# Nanobody design review: the Aureimonas DUF3572 domain-containing protein

The target was the DUF3572 domain-containing protein from Aureimonas.

Target sequence: MINENYRSGNHEAQQTASGLAVEALSFIASDGLLFSRFLRLTGLELENLRQAADEPAFLAGVLDFVLSDERILTDFAAHIDVPPERVAAARRVMAGPYAESYS

Starting nanobody, numbered sequentially along the chain: QVQLVESGGGVVQPGRSLRLSCAASGFTSSIVAMGWYRQAPGKQRELVARIVLIVDITNYADSVKGRFTISRDNSKNTMYLQMNSLKPEDTAVYYCAALILGSDRDANWYWGQGTQVTVSS

Here is the predicted structure of the unmutated complex.
Amino acid sequence: MINENYRSGNHEAQQTASGLAVEALSFIASDGLLFSRFLRLTGLELENLRQAADEPAFLAGVLDFVLSDERILTDFAAHIDVPPERVAAARRVMAGPYAESYS
Amino acid sequence: QVQLVESGGGVVQPGRSLRLSCAASGFTSSIVAMGWYRQAPGKQRELVARIVLIVDITNYADSVKGRFTISRDNSKNTMYLQMNSLKPEDTAVYYCAALILGSDRDANWYWGQGTQVTVSS
């Protein structure tokens, strides 16, 4: 195990839904198998991945991936030292204008 | 044909500095993340520092914060680890690593061969 808590200077970023989603993507990118699963399940385009990281729909998809598997959710929440329910709450905040159906 | 080549390791006295370099070549796709990991004898490989390029976030292990700095030279596909105030506990084989997306959407970590850093009186 080698993941690390971020320094306290990132607490404000973690308090927003978008900030949490960005932290989740960083966590996912710590493991090649996890990142490959993320891409396969979300269907995101390879060439557009970096551009997609700025899009609200992509960030919501990152949280959906984390929330889809309780082991992933538990590990991520522990990694950033927040309760798992904070991750679910962040997704609900993003769901208002962006959460409809699968595409 | 992805290659990661580390350099800059060596034997130094406590309190001294080293700068590791990692040259990446042979890829045709995007680098998702790059970083430095280390493994001491009898221990698991651990993260030292990582840049997650798609969100421009840098992570450091708590044990190296304030002493080590990761940086990148985009013009050369070269990543660096500046290691200051070295301690005996930093003794390990240091590995450069990159997470690279393939054309079929498989992301794989590629690893260098490692470079030894020994901090000893």
């Amino acid at each position: 195990m080698i993941n690390e808590n971020y320094r306290s200077g990132n607490h404000e970023a973690q308090q927003t839904a978008s900030g949490l989603a960005v932290e989740a993507l960083s966590f996912i990118a710590s493991d090649g198998l996890l990142f490959s699963r993320f891409l396969r399940l979300t269907g995101l385009e390879l060439e557009n991945l970096r551009q997609a990281a700025d899009e609200p729909a992509f960030l919501a998809g990152v949280l959906d991936f984390v929330l889809s598997d309780e082991r992933i959710l538990t590990d991520f929440a522990a990694h950033i030292d927040v309760p798992p329910e904070r991750v679910a709450a962040a997704r609900r905040v993003m769901a208002g204008p962006y959460a409809e159906s699968y595409s | 044909q992805v290659q990661l080549v580390e350099s800059g390791g060596g034997v130094v006295q406590p309190g001294r500095s080293l700068r590791l370099s990692c040259a990446a070549s042979g890829f045709t796709s995007s680098i998702v993340a790059m970083g430095w990991y280390r493994q001491a004898p009898g221990k698991q490989r651990e993260l030292v520092a990582r840049i997650v390029l798609i969100v421009d976030i840098t992570n450091y292990a708590d044990s190296v914060k304030g002493r080590f700095t990761i940086s990148r030279d985009n013009s050369k596909n070269t990543m660096y680890l500046q290691m200051n105030s070295l301690k005996p506990e930093d003794t390990a084989v240091y590995y450069c690593a990159a997470l690279i997306l393939g054309s079929d959407r498989d992301a794989n970590w590629y690893w260098g061969q490692g470079t030894q850093v020994t901090v000893s009186s």

All structures and outcomes here were computed, so each verdict rests on a prediction and not on an experiment.

1. With A33W, in CDR1, the binder was predicted to bind the target far less avidly. Binder A33 had only grazed target A29, and with tryptophan in its place the nanobody could not be positioned with confidence. Such a light contact can look like room for a bigger residue, but the alanine probably sat too close to the target helix to make way for an indole ring. The starting design remained the parent sequence.

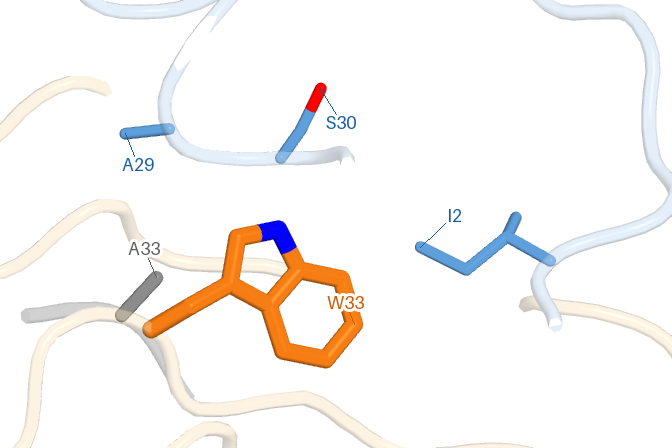
A33W is shown near target I2, A29 and S30, with the old side chain in gray, the new one in orange and target residues in blue. The close-ups each come from a single predicted structure, whose polar contacts are dashed; the text counts only contacts that most of the models share.

2. The modelling suggested that A107T, in CDR3, hindered recognition of the target. Binder A107 had made a hydrogen bond from its backbone to target S36, whereas the candidate had no reliable placement. Threonine has the same backbone groups, so the likely difficulty was its larger side chain, which may have kept the loop from approaching the helix. The edit was dropped.

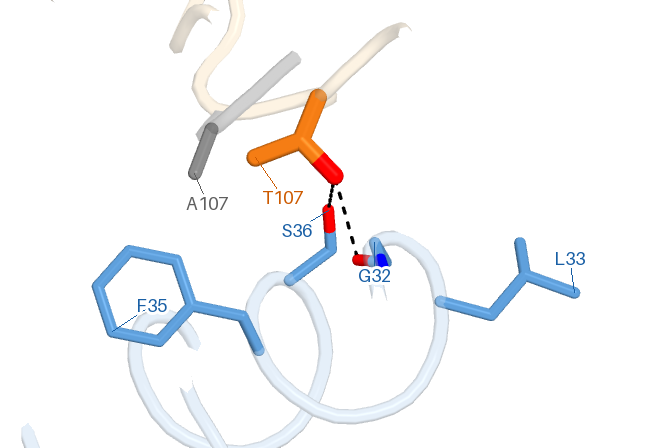
A107T is shown with target G32, L33, F35 and S36.

3. N59G in CDR2 and L101F in CDR3 together made predicted binding weaker. Binder N59 had hydrogen-bonded to target Y6 and rested against it, while binder L101 had met the hydrophobic pair of target L39 and L46. No dependable complex emerged for the candidate. Glycine removed a polar side chain and phenylalanine added a rigid ring, and either could have been responsible. Neither edit was kept.

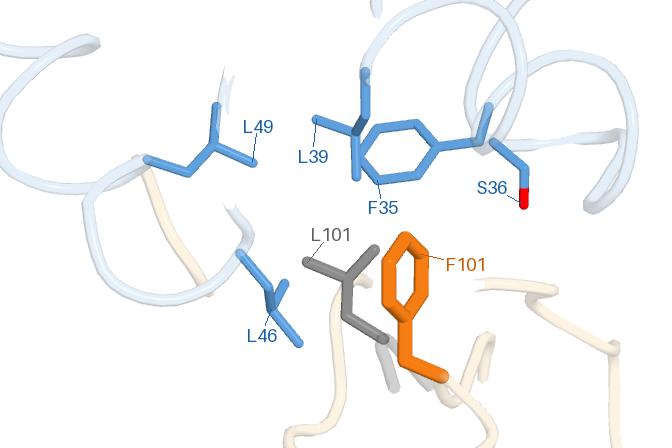
L101F is shown with target F35, S36, L39, L46 and L49.

4. Carrying V32L in CDR1 and R105H in CDR3, the binder was expected to bind the target less readily. Binder V32 had lain against target F35, and binder R105 had hydrogen-bonded to the backbone of target L39 and L44. The new contacts were too uncertain to read. Histidine lacks the reach and the multiple donors that suit arginine to backbone carbonyls, although the longer leucine could also have crowded target F35. The parent sequence was unchanged.

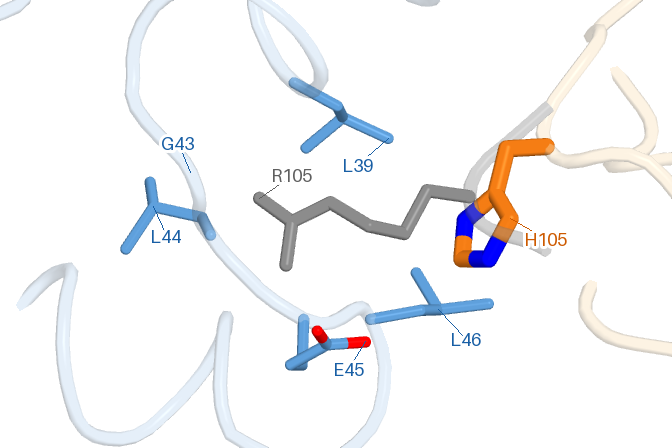
R105H is shown with target L39, G43, L44, E45 and L46.

5. The A107Q candidate was classed as affinity-lowering in the prediction. It gave no trustworthy pose, so the fate of the backbone hydrogen bond to target S36 was unknown. Long, flexible glutamine had now fared like short, branched threonine at this CDR3 position. Both are larger and more polar than alanine, which suggested that a small, nonpolar side chain best suited this close approach. The binder kept A107.

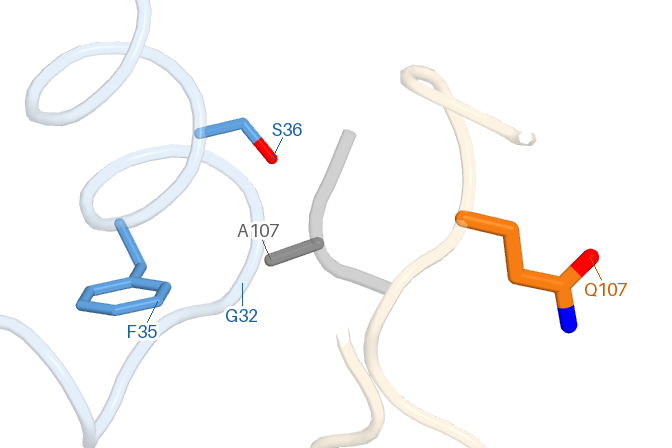
A107Q is laid onto the pose of the parent sequence, beside target G32, F35 and S36.

6. Under the binder edits S30R in CDR1 and R50Y in CDR2, computed affinity for the target went down. Binder S30 had made no consistent contact, while binder R50 had leaned on target S30. The candidate could not be placed reliably. Exchanging a flexible, charged arginine for an aromatic ring may have spoiled a polar part of the interface, but the arginine added to CDR1 could not be cleared of blame. Both edits were discarded.

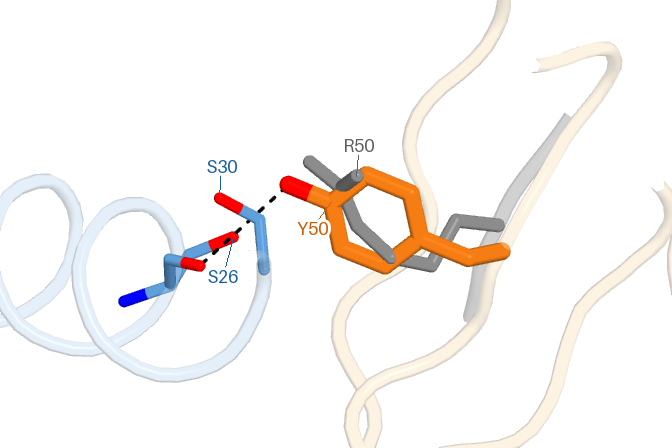
Binder R50Y is shown with target S26 and S30.

7. With S103N, in CDR3, the binder was predicted to bind the target much as before. Neither the serine nor the asparagine made a lasting contact with the target. This part of the loop appeared to lie outside the binding surface, where one small polar residue can often stand in for another. The edit was not carried forward.

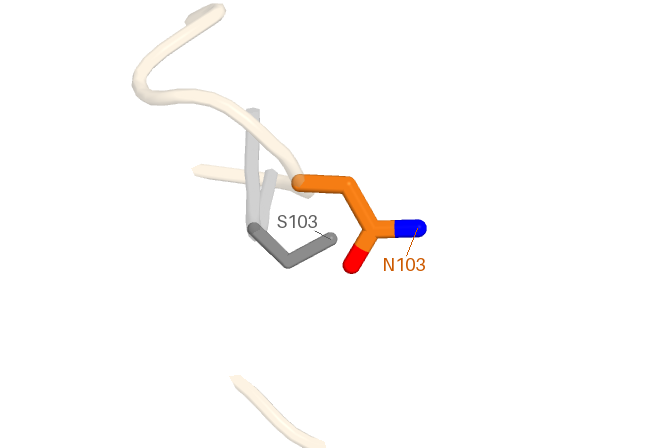
S103N is shown with the old binder laid onto the new pose and no target residue near enough to draw.

8. The modelling indicated that N59Y in CDR2, combined with R105W in CDR3, hindered recognition of the target. Bulky aromatics replaced two hydrogen-bonding residues, binder N59 at target Y6 and binder R105 at the backbone of target L39 and L44, and the resulting pose was uncertain. Each position had now figured in two unfavorable pairs. That was consistent with their polar contacts being useful, though neither had been edited alone. The parent sequence stood.

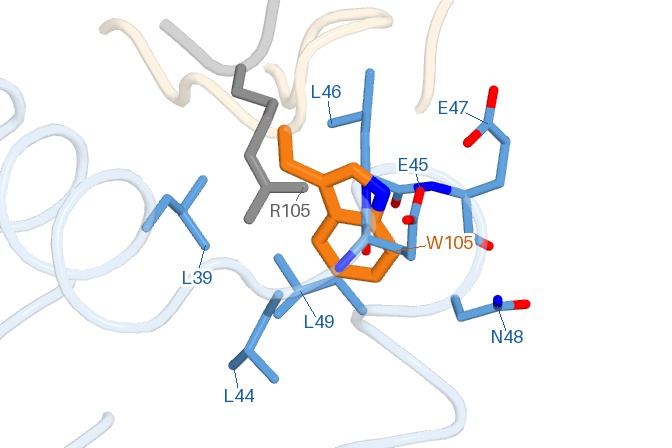
R105W is laid onto the pose of the parent sequence, near target L39 and the stretch from L44 to L49.

9. S30W, in the binder's CDR1, made predicted binding weaker. The serine had no regular partner on the target and the tryptophan candidate had no convincing placement, so the contacts did not explain the loss. Both candidates with a large residue here had done worse, which hinted that bulk was unwelcome even without a contact to lose. The serine was retained.

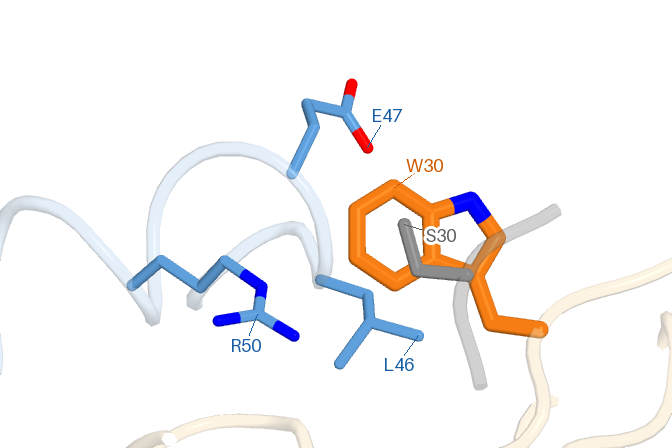
Binder S30W is shown with target L46, E47 and R50.

10. Carrying I54Y in CDR2, the binder was expected to bind the target more readily. The isoleucine had touched target L25, F35 and R50, whereas the tyrosine lay against target L46 and R50. A flat ring can cover both a leucine and the long side chain of an arginine, which may have helped. Other contacts moved too: binder V55 traded target V22 for A53, and binder framework residues Y37 and R45 reached target E4 and I2, respectively. The benefit therefore need not have been purely local. This candidate became the parent sequence.

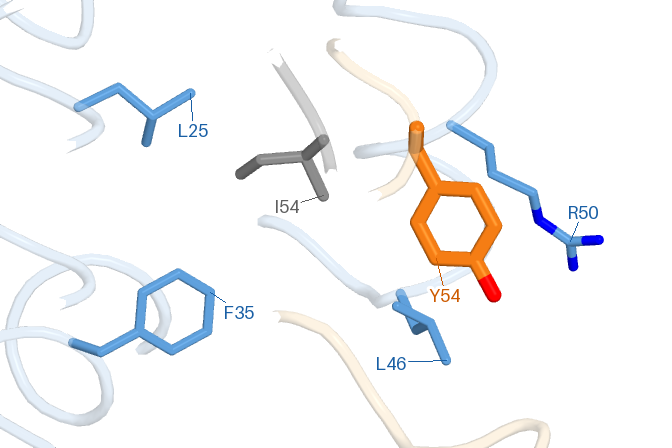
I54Y is shown with target L25, F35, L46 and R50.

11. The L101V candidate was classed as affinity-enhancing in the prediction. In CDR3, the leucine had contacted target L39 and L46, and the valine settled against target F35 and L39. Binder Y54 lost its contact with target L46, as did binder Q44 with target M1. The shorter, still hydrophobic side chain may have fitted the helix face more snugly, enough to outweigh those losses. L101V joined I54Y in the parent sequence.

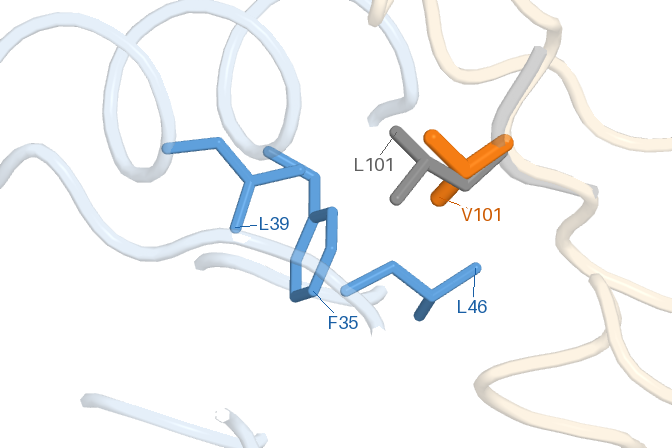
L101V is shown with target F35, L39 and L46.

12. Under R50Q, in the binder's CDR2, computed affinity for the target fell sharply. In the parent sequence, this arginine had formed a salt bridge with target E4, hydrogen-bonded to target Y6 and S26, including the S26 backbone, and rested on target S30. Glutamine merely brushed target S26, A29 and S30. Binder Y37 also lost its packing with target I2 and E4 and its hydrogen bond to E4. The shorter, neutral amide apparently could not sustain a network that drew on arginine's charge and reach. The edit was rejected.

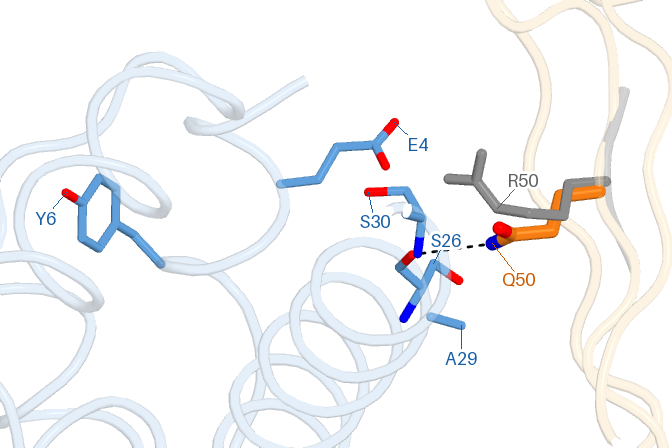
Binder R50Q is shown with target E4, Y6, S26, A29 and S30.

13. With Y54F in CDR2 and W109Y in CDR3, the binder was predicted to bind the target more avidly. Binder Y54 had been touching target L49 and R50, and phenylalanine kept both while adding target L25, F35 and F58. Removing the hydroxyl plausibly let the ring sink into this hydrophobic patch. Binder Y109 retained the tryptophan's packing against target S30 and its hydrogen bond to the backbone of target A29, but lost the one to the S30 backbone. Binder R105 also gained contact with target R40. The contacts pointed toward position 54, although the two edits were not separated. Both entered the parent sequence.

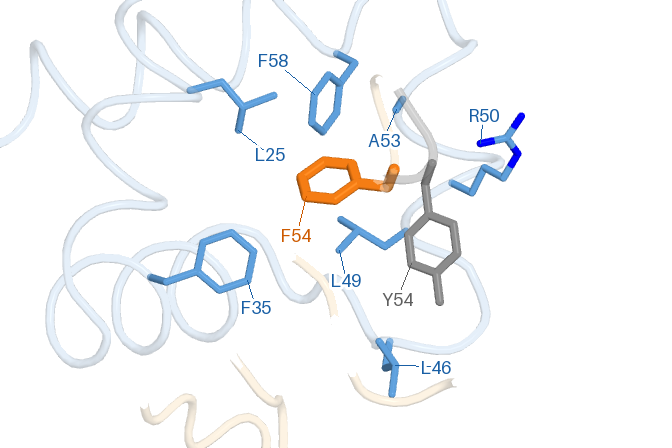
Y54F is shown with target L25, F35, L46, L49, R50, A53 and F58.

14. The modelling suggested that V52I in CDR2, together with S103P in CDR3, enhanced recognition of the target. Binder V52 had scarcely reached target S26 and A29, while isoleucine, one carbon larger, sat against both and against target L25. Proline at 103 stayed clear of the target, as serine had. Nearby, binder R105 gained a hydrogen bond from its backbone to target S36 and a contact with target L44. Isoleucine may have filled a gap and proline may have steadied the loop, so the credit could not be divided. Both edits were carried forward.

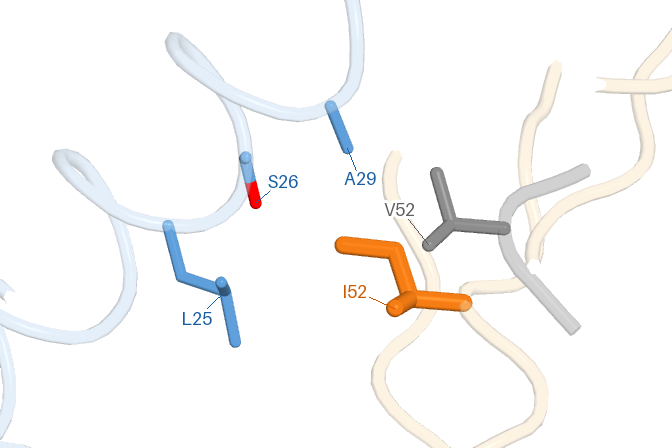
V52I is shown with target L25, S26 and A29.

15. V101I, in CDR3, made predicted binding no different to speak of. Binder V101 by then contacted target F35, L39 and L46, and isoleucine met the same residues. Binder R105 lost its backbone hydrogen bond to target S36 and its packing with target L44, without an evident net cost. Valine and isoleucine both branch next to the backbone, unlike leucine, so shape may have mattered more than size here. The parent sequence kept valine.

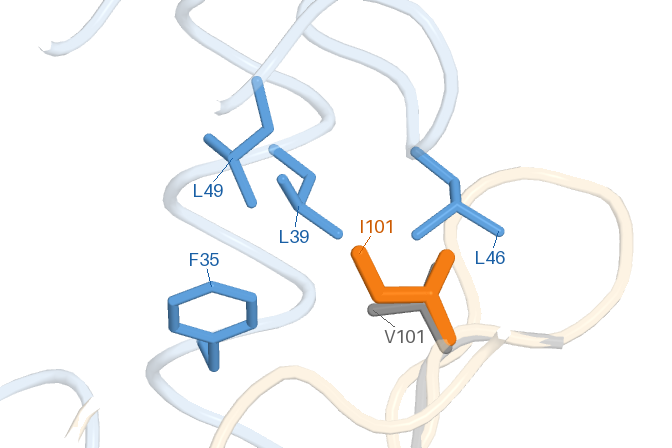
V101I is shown with target F35, L39, L46 and L49.

16. Carrying V32A in CDR1, the binder was expected to bind the target about as readily as before. Alanine still touched target F35, as valine had. A single methyl group was apparently enough for this contact, with the rest of the valine adding little. The edit was not adopted.

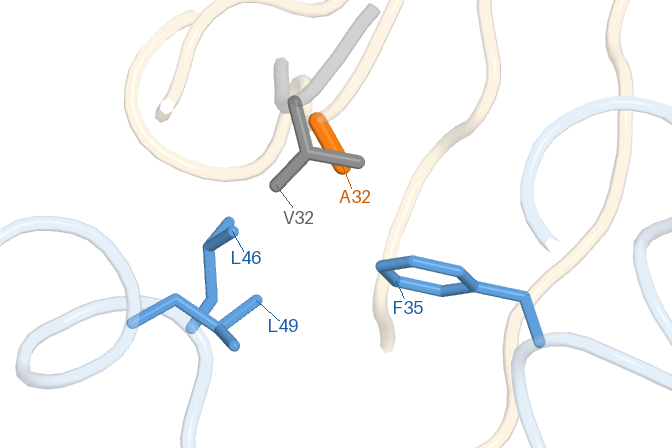
V32A is shown with target F35, L46 and L49.

17. The candidate with I52Y and N59S, both in CDR2, was classed as strongly affinity-lowering in the prediction. Binder Y52 kept contact with target S26 and A29 and added a hydrogen bond to the S26 backbone, but lost the isoleucine's contact with target L25. Binder N59 had been hydrogen-bonding to target S26, and the shorter serine found no stable partner. Binder F54 also parted from target F35, binder V55 from target L25, and the backbone of binder D104 from target R40. The tyrosine may have wedged the surfaces apart, though N59S could have shared the blame. Neither edit was kept.

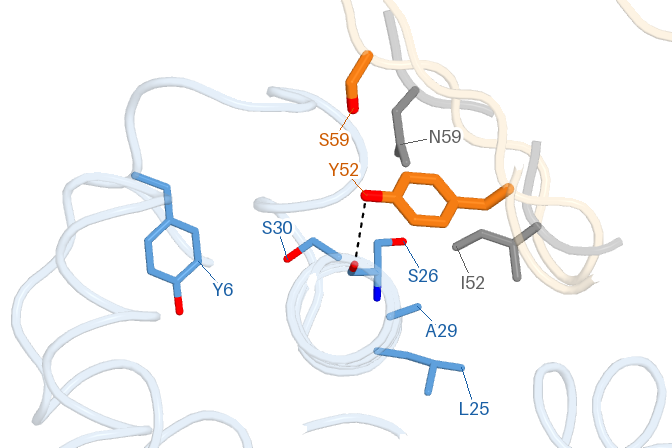
I52Y and N59S are shown with target Y6, L25, S26, A29 and S30.

The best design was candidate 14, which differed from the start by V52I, I54F, L101V, S103P and W109Y. It was predicted to bind far better than the starting nanobody, and its interface was modelled with confidence.

Final sequence: QVQLVESGGGVVQPGRSLRLSCAASGFTSSIVAMGWYRQAPGKQRELVARIILFVDITNYADSVKGRFTISRDNSKNTMYLQMNSLKPEDTAVYYCAALIVGPDRDANYYWGQGTQVTVSS

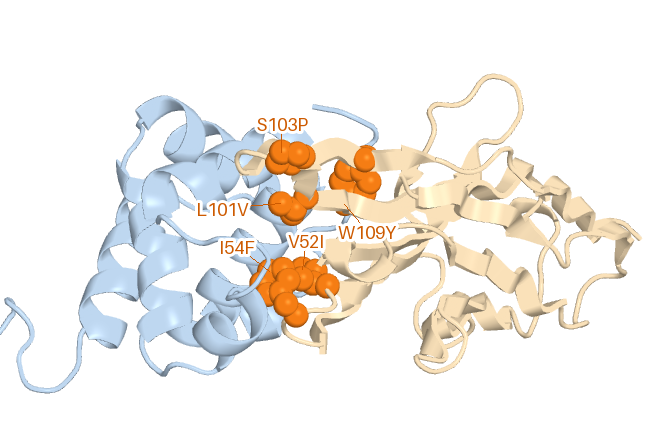
The whole final complex is shown with the target in pale blue, the binder in pale orange and the side chains that differ from the start as orange spheres.

The predictions favored a binder that covered the target's hydrophobic helical surface with closely fitted side chains. In CDR2, that meant an aromatic ring at 54, with phenylalanine in the best design meeting target L25, F35, L49, R50 and F58. Beside it were aliphatic residues: binder I52 against target L25, S26 and A29, and binder V55 and I57 against target L25 and V22, respectively. In CDR3, valine or isoleucine at 101 suited target F35, L39 and L46, while binder L99 and Y109 extended the cover toward target A29 and S30.

Around this core, the predictions favored polar residues with enough reach. Arginine at binder position 50 had the clearest support, although only its contact with target S30 appeared in the final model. Binder R105, which bonded to the backbone of target G43 and L44 and formed a salt bridge with E45, also looked worth keeping, as did binder N59 at target S26, though both were edited only in pairs.

Binder position 32 tolerated alanine, and position 103 accepted asparagine or proline. The changes to avoid, on these predictions, were tryptophan at binder positions 30 or 33, larger polar residues in place of A107 and glutamine in place of binder R50. Less certainly, they also argued against aromatic rings at binder positions 52 and 101, where compact, branched side chains served best.